# Fitting a nanobody to a charged surface

How can a binder grip a surface where glutamates and arginines lie among hydrophobic side chains? Burying a charge costs it contact with water, so a partner must offer compensating interactions while fitting the nonpolar patches nearby. This is the problem posed by a site on 8-oxo-dGTP diphosphatase from Chlorobiaceae.

Target sequence: MTHLAEQARFIIDFIIIFSALTTSYHIGNVVCAIIEREGRFLIARRPLGKHLARKWEFPGSKVETGESEAEALERELIEELGVRMEIVERLMPVEHCYADRSLRLIAFHCRIAAGAPNAGEHEELRWIDIGEADDYDFPEADLPILAEYRQKIAASVQSLPGKRRGTA

Starting nanobody: EVQLVESGGGLVQAGGSLRLSCAASGSTVSDYNVGWYRQAPGKQRVVVASIFTSGRTAYSNSVKGRFTISRDNAKNTVYLQMNSLKPEDTAVYYCWLYGQGQPDYWGQGTQVTVSS

Here is the predicted structure of the unmutated complex.
């Protein structure tokens, strides 16, 4: 199970880089987490020695057969970070097309309910503010997710009565 | 009143096995997700395993393949079978119930010490 999920992530990454003109397949649903804490969110750096080394990503996993989106996400966060999360909101699904494959990516706005994130197998974990996101190199599939999250934060600030709290 | 009682901890040599138990009263464990977390001295808490209401399980990478979480609904008890124990598994282990839109419940913990 863990090997399959890790292989799915590596396959997606390498397809972007090494794909030639081929017939496109939909490889299924992938979930990822925007883990928020105190107005910042968590990003994880890919390990050195990989082709896409040093790119930043949201923690995520392919949804396995018989598994709900929430279970897949909680499984990934336990496996990779050692945390339990609470889902705040499911974001708009993104269909993303590579040269020979496509996938459906579903991000969840989450908060940590138990545990503290451990880098584990990631090179580095970092808490960033959304205004810093442009300083980091994200995979192209993640960019619509960042855009929606940025709009969600902006709308929350504008909808506050009198903007008395001044926070997102 | 929901109460959780952990037991089964102790001192064991590296490579050994222990089975932790989490007996619940005042609730039905099958209505909750149930997790185990641990805290080593001077370290932050980490979640090591969970069993969901669906019966599916999740494990941290540090314990996957060595630990098995299970649920016995007749005894209202959740277990953590810990095999191939390592010194880095030394910690206080806590079970806790979560989900159901209810507050979380957790026990007092049980010490596991793995000697090299």
């Amino acid at each position: 199970m863990t090997h399959l999920a890790e292989q799915a992530r590596f396959i997606i990454d390498f397809i972007i880089i090494f794909s030639a003109l081929t017939t496109s397949y939909h490889i299924g649903n992938v979930v990822c987490a925007i883990i928020e804490r105190e107005g910042r969110f968590l990003i994880a750096r890919r390990p050195l020695g990989k082709h896409l080394a040093r790119k930043w990503e949201f923690p995520g996993s392919k949804v396995e057969t018989g598994e709900s989106e929430a279970e897949a996400l909680e499984r990934e966060l336990i496996e990779e970070l050692g945390v339990r999360m609470e889902i705040v909101e499911r974001l708009m699904p993104v269909e993303h097309c590579y040269a020979d494959r496509s996938l459906r990516l579903i991000a969840f706005h989450c908060r940590i309910a138990a545990g503290a994130p451990n880098a584990g197998e990631h090179e580095e974990l970092r808490w960033i503010d959304i205004g810093e996101a442009d300083d980091y190199d994200f995979p192209e599939a993640d960019l619509p997710i960042l855009a929606e999250y940025r709009q969600k934060i902006a709308a929350s600030v504008q909808s506050l009565p009198g903007k008395r709290r001044g926070t997102a | 009143e929901v109460q959780l009682v952990e037991s089964g901890g102790g001192l064991v040599q590296a490579g050994g096995s222990l089975r932790l138990s989490c007996a619940a009263s005042g609730s039905t464990v099958s209505d909750y997700n149930v997790g185990w977390y641990r805290q080593a001295p001077g370290k932050q808490r980490v979640v090591v395993a969970s069993i969901f209401t669906s019966g599916r399980t999740a494990y941290s990478n540090s314990v996957k393949g060595r630990f098995t979480i299970s649920r016995d609904n007749a005894k209202n008890t959740v277990y953590l079978q810990m095999n191939s124990l390592k010194p880095e598994d030394t910690a206080v282990y806590y079970c806790w119930l979560y989900g159901q839109g209810q507050p979380d419940y957790w026990g007092q913990g049980t010490q596991v010490t793995v000697s090299s």

Every structure and binding effect described here is predicted by computation, not measured. Residues are numbered sequentially along each chain, without an antibody numbering scheme. Mutations are always in the binder, and each design is compared with the baseline, the best design so far.

## Design 1: R56H/A58S/Y98K

Problem: What follows from changing two CDR2 residues and one in CDR3?

Solution: The design comes out far behind in the prediction. In the baseline, Arg56 forms salt bridges with target Glu64 and Glu67, Ala58 rests on target Arg75 and Ile78, and Tyr98 hydrogen-bonds to target Glu74. The variant has no reliable pose, and no single mutation can be blamed.

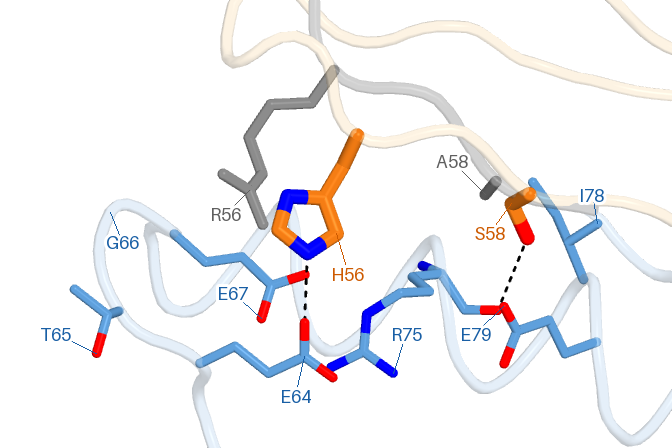
R56H and A58S near target Glu64, Glu67, Arg75 and Ile78, with old side chains gray, new ones orange and target residues blue. These views use one predicted model apiece and draw its polar contacts as dashes; only those that persist from model to model count as bonds in the text.

## Design 2: S50M/Y98L/D104V

Problem: How do three nonpolar replacements fare?

Solution: The calculation strongly disfavors them. Ser50 only grazes target Ile78, but Leu98 cannot make tyrosine's hydrogen bond, and Val104 cannot keep aspartate's salt bridge with target Arg84. These losses may matter, though the complex is too uncertain to tell.

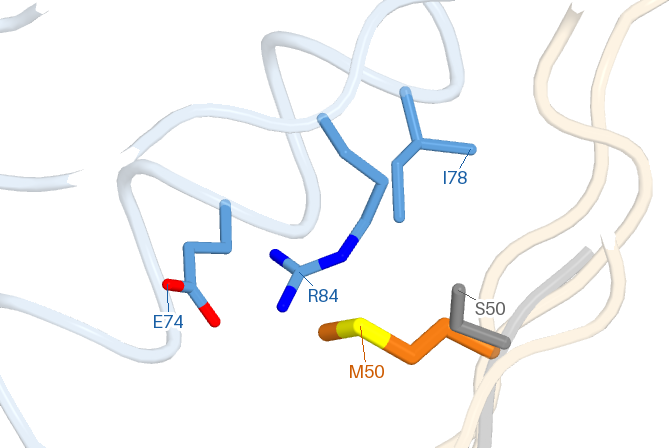
S50M with target Glu74, Ile78 and Arg84.

## Design 3: S54K

Problem: What does lysine do beside a target glutamate?

Solution: It comes out behind in the prediction. Ser54 in CDR2 hydrogen-bonds to target Glu71, whereas lysine hardly reaches that residue. Opposite charge apparently cannot substitute for a short, well-placed hydroxyl.

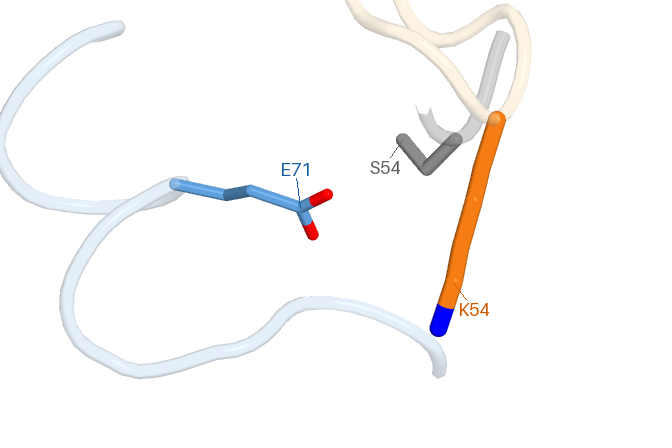
S54K beside target Glu71.

## Design 4: Y59E

Problem: What happens when a peripheral CDR2 tyrosine becomes acidic?

Solution: The mutation is favored by the calculation, and Glu59 joins the baseline. Both side chains merely brush target Ile78 and Glu79, so the contacts do not explain the gain.

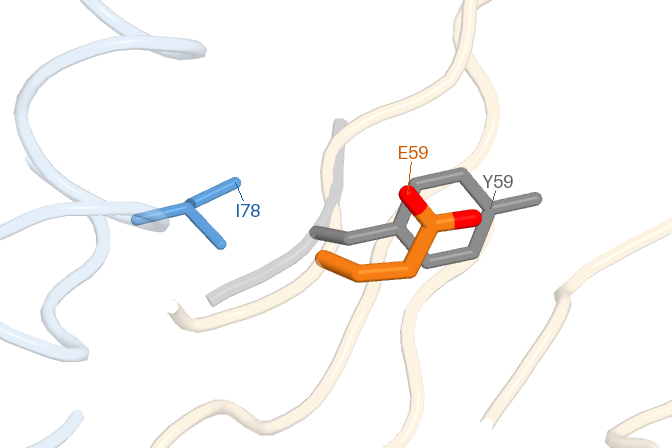
Y59E near target Ile78.

## Design 5: S50R/F52W/Y98D

Problem: How does the interface respond to two larger CDR2 residues and an acid in CDR3?

Solution: This combination falls far behind in the prediction. Baseline Phe52 lies against target Glu74 and Arg75, and Tyr98 against target Glu74 and Arg84. Crowding, or repulsion between Asp98 and target Glu74, is plausible, but no dependable pose confirms either.

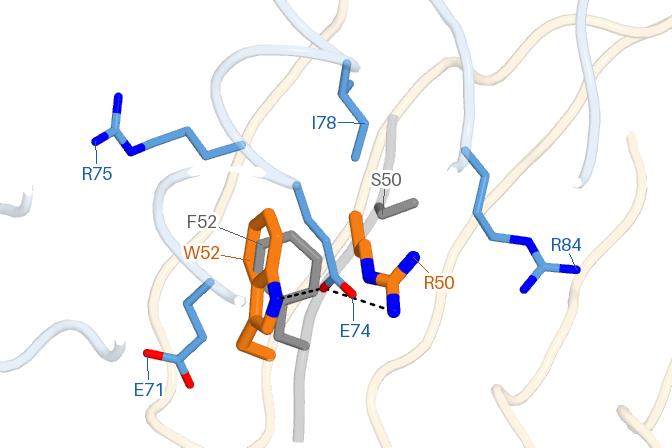
F52W and S50R with target Glu71, Glu74, Arg75, Ile78 and Arg84.

## Design 6: R56L

Problem: What changes with leucine in place of this CDR2 arginine?

Solution: The calculation disfavors it. Leucine still packs against target Glu67, but loses the salt bridge to target Glu64 and the hydrogen bond to the backbone of target Thr65. Packing seems to supply only part of arginine's contribution.

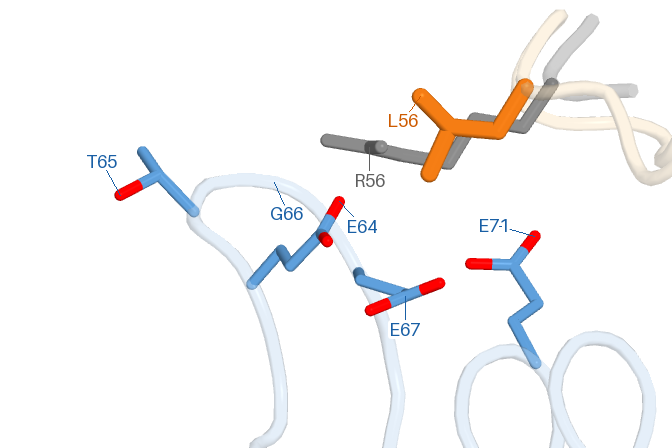
R56L with target Glu64, Thr65, Gly66, Glu67 and Glu71.

## Design 7: Q100W

Problem: What does a large aromatic ring do at this CDR3 position?

Solution: The design comes out behind in the prediction. Gln100 skims target Ile87, and tryptophan only skims target Glu74. Meanwhile framework Arg45 loses its backbone hydrogen bond to target Ala116, and Val47 and Asn61 lose packing on target Ala114 and Glu79, respectively. The ring appears to gain too little in return.

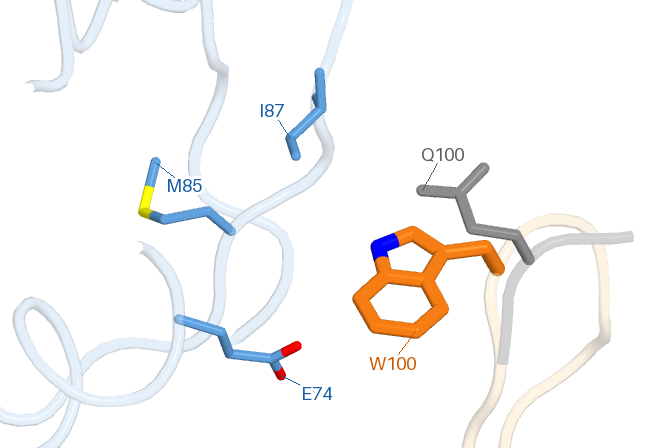
Q100W with target Glu74, Met85 and Ile87.

## Design 8: N33T/S54F/T57S

Problem: What is the effect of two small polar swaps plus a phenylalanine?

Solution: Together they are heavily disfavored by the calculation. Asn33 in CDR1 and Thr57 in CDR2 have only glancing contacts, with target Glu74 and Arg75 respectively. Phe54 removes the hydroxyl that bonds to target Glu71, making it a suspect, but the variant's placement is unresolved.

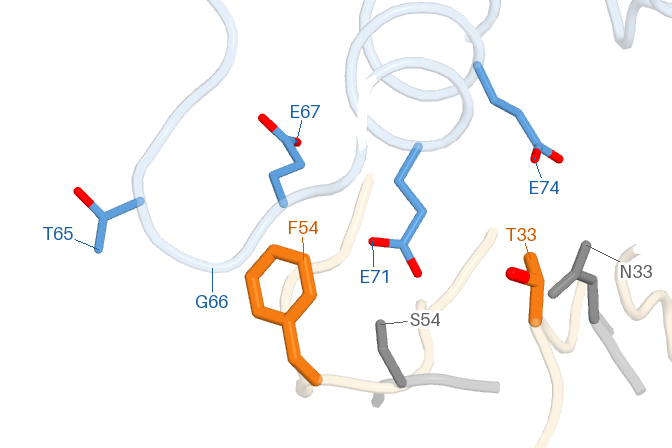
S54F and N33T with target Thr65, Gly66, Glu67, Glu71 and Glu74.

## Design 9: F52Y/S54F/Y98N

Problem: What comes of redistributing rings and hydroxyls across CDR2 and CDR3?

Solution: The prediction puts this design far behind. It alters Phe52 and Tyr98, which both pack on target Glu74, and again removes the hydroxyl of Ser54. No trustworthy pose emerges, and the three effects cannot be separated.

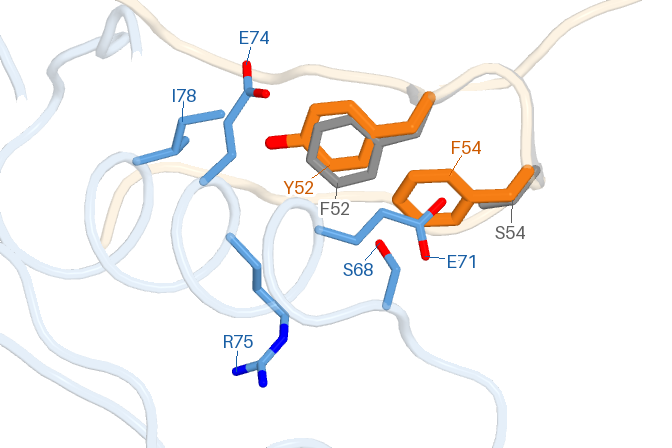
F52Y and S54F, laid onto the baseline pose, with target Ser68, Glu71, Glu74, Arg75 and Ile78.

## Design 10: F52L

Problem: How does an aliphatic side chain compare with the CDR2 phenyl ring?

Solution: Leucine is disfavored by the calculation. It packs on target Glu71, giving up the ring's contacts with target Glu74 and Arg75. A broad, flat face probably covers their side-chain carbons better.

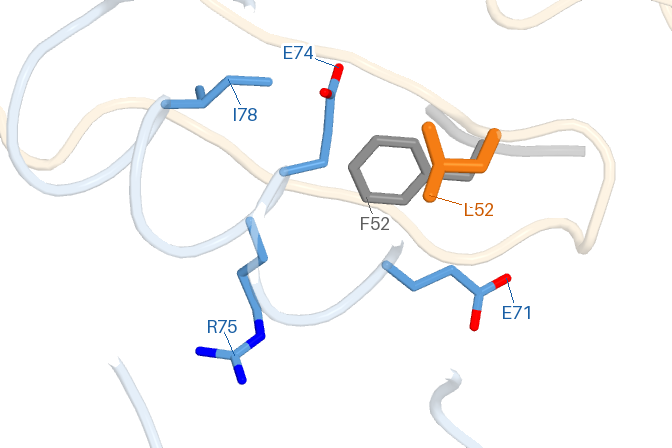
F52L with target Glu71, Glu74, Arg75 and Ile78.

## Design 11: R56G

Problem: What happens with no side chain at position 56?

Solution: The design drops far behind in the prediction. Glycine makes no lasting target contact, losing arginine's polar bonds and the packing on target Glu67 that leucine retains. The larger penalty suggests that both count, though added loop flexibility may contribute.

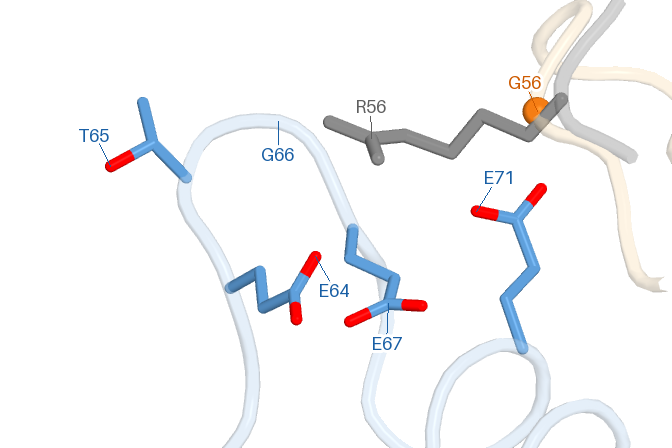
R56G with target Glu64, Thr65, Gly66, Glu67 and Glu71.

## Design 12: F52K

Problem: How does a positive charge fare at position 52?

Solution: The calculation disfavors it sharply. Phenylalanine's packing on target Glu74 and Arg75 gives way to an uncertain complex. Lysine lacks the ring's flat face, as leucine does, and may also be repelled by target Arg75.

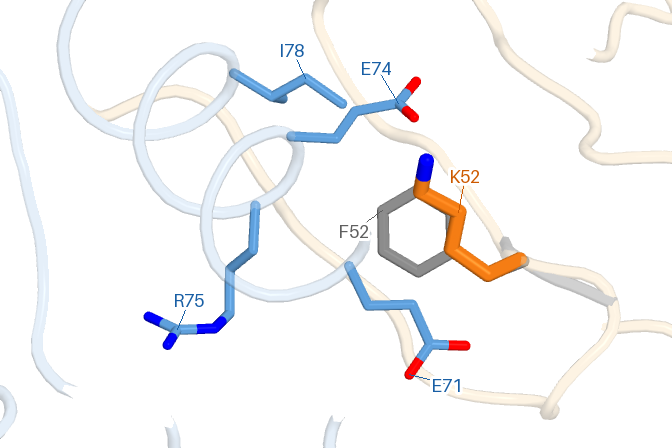
F52K, laid onto the baseline pose, with target Glu71, Glu74, Arg75 and Ile78.

## Design 13: G99Q/Q100W/D104E

Problem: What does Trp100 do alongside two other CDR3 mutations?

Solution: The trio comes out ahead in the prediction and is carried forward. Tryptophan now packs on target Ala70, Glu71, Glu74, Met85 and Ile87, and hydrogen-bonds to Glu74. Glu104 preserves the salt bridge to target Arg84, while Gln99, like glycine, makes no steady contact.

Framework Tyr37 gains contacts with target Arg84 and Ala114, although binder Gln44 and Arg45 release target Ala116, and Val47 loses its backbone bond to target Gly82. Since Q100W alone is disfavored, its companions may help seat the ring.

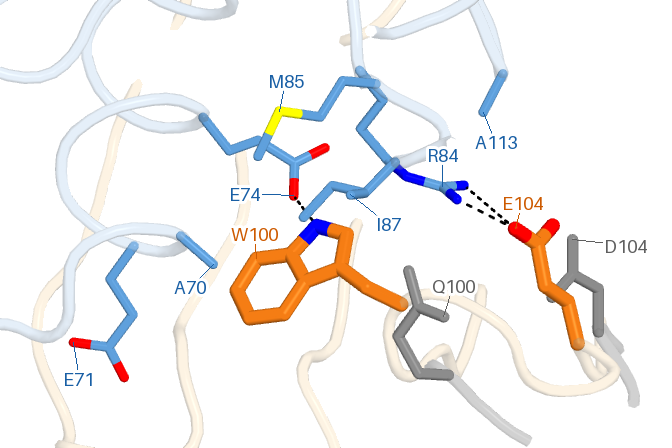
Q100W and D104E with target Ala70, Glu71, Glu74, Arg84, Met85, Ile87 and Ala113.

## Design 14: A58Q/W100D/E104Q

Problem: What follows from enlarging position 58 and moving a negative charge within CDR3?

Solution: The result is strongly disfavored by the calculation. Glutamine may crowd the space Ala58 fills against target Arg75, Ile78 and Glu79. Asp100 removes the ring, and Gln104 cannot form a salt bridge with target Arg84. Without a credible pose, these remain candidate explanations.

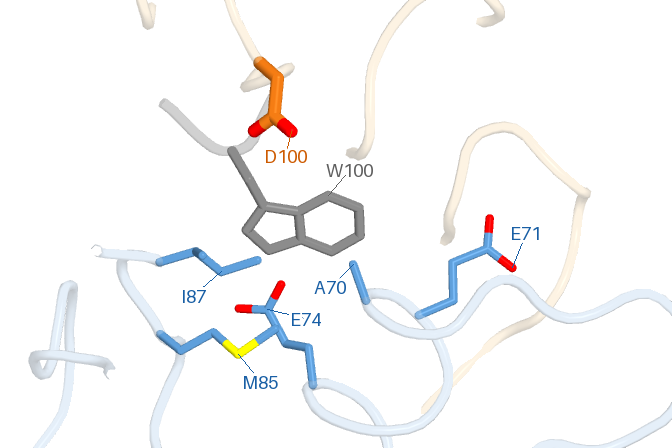
W100D, laid onto the baseline pose, with target Ala70, Glu71, Glu74, Met85 and Ile87.

## Design 15: N33S/V34T/E59Y

Problem: How do two CDR1 mutations combine with a return to Tyr59?

Solution: They come out ahead in the prediction and are kept. Ser33 hydrogen-bonds to target Glu74, where asparagine has no steady contact. Position 34 stays off the interface, and position 59 stays peripheral.

The pose shifts: binder Tyr98 loses its hydrogen bond to target Glu74 but gains packing on target Glu86, Trp96 packs on target Arg84, and Arg45 bonds to the backbone of target Gly115. Binder Val47 leaves target Ala114, and Ser54 loses a backbone hydrogen bond to target Glu71. No mutation can take sole credit.

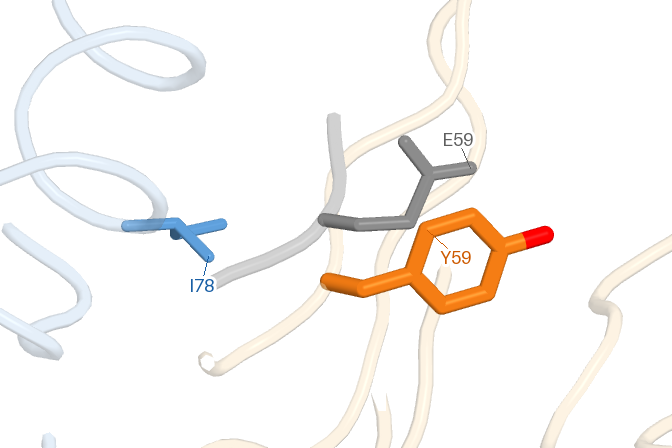
E59Y near target Ile78.

## What this target wants

Design 15 is the overall best, far ahead of the start in the prediction, and carries N33S/V34T/G99Q/Q100W/D104E.

Final sequence: EVQLVESGGGLVQAGGSLRLSCAASGSTVSDYSTGWYRQAPGKQRVVVASIFTSGRTAYSNSVKGRFTISRDNAKNTVYLQMNSLKPEDTAVYYCWLYQWGQPEYWGQGTQVTVSS

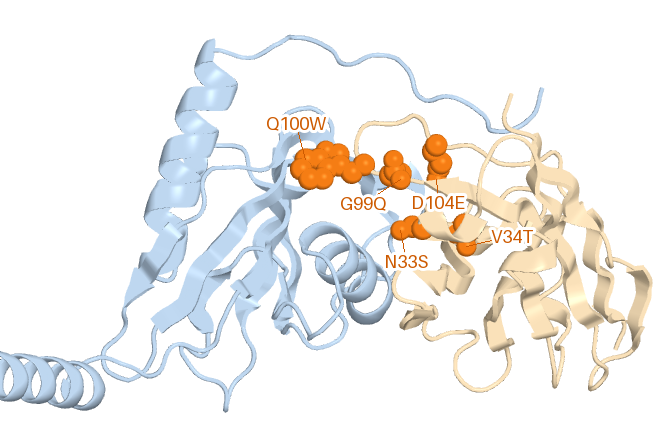
The final complex, with the target pale blue, the binder pale orange and side chains that differ from the start as orange spheres.

In CDR2, the predictions favor Arg56 reaching target Glu64 and Glu67, a flat Phe52 against target Glu71, Glu74 and Arg75, and a short hydroxyl at 54 for target Glu71. Single mutations support each preference.

Evidence elsewhere comes from combinations and modelled contacts. Binder Ser33 bonds to target Glu74, while small Ala58 and hydrophobic Val47 cover target Ile78. Binder Tyr37, Trp96 and Tyr98 pack around target Arg84, which pairs with an acid at 104. Trp100, favored only with accompanying mutations, ends up against target Ile87, Arg90 and Phe108.

The predictions argue against stripping Arg56 of its charge and reach, or replacing Phe52 with leucine or lysine. Every design replacing Tyr98 also falls far behind, though always with other mutations. Nearby glutamates do not justify adding lysine at 52 or 54: charge appears to help only where the side chain also fits.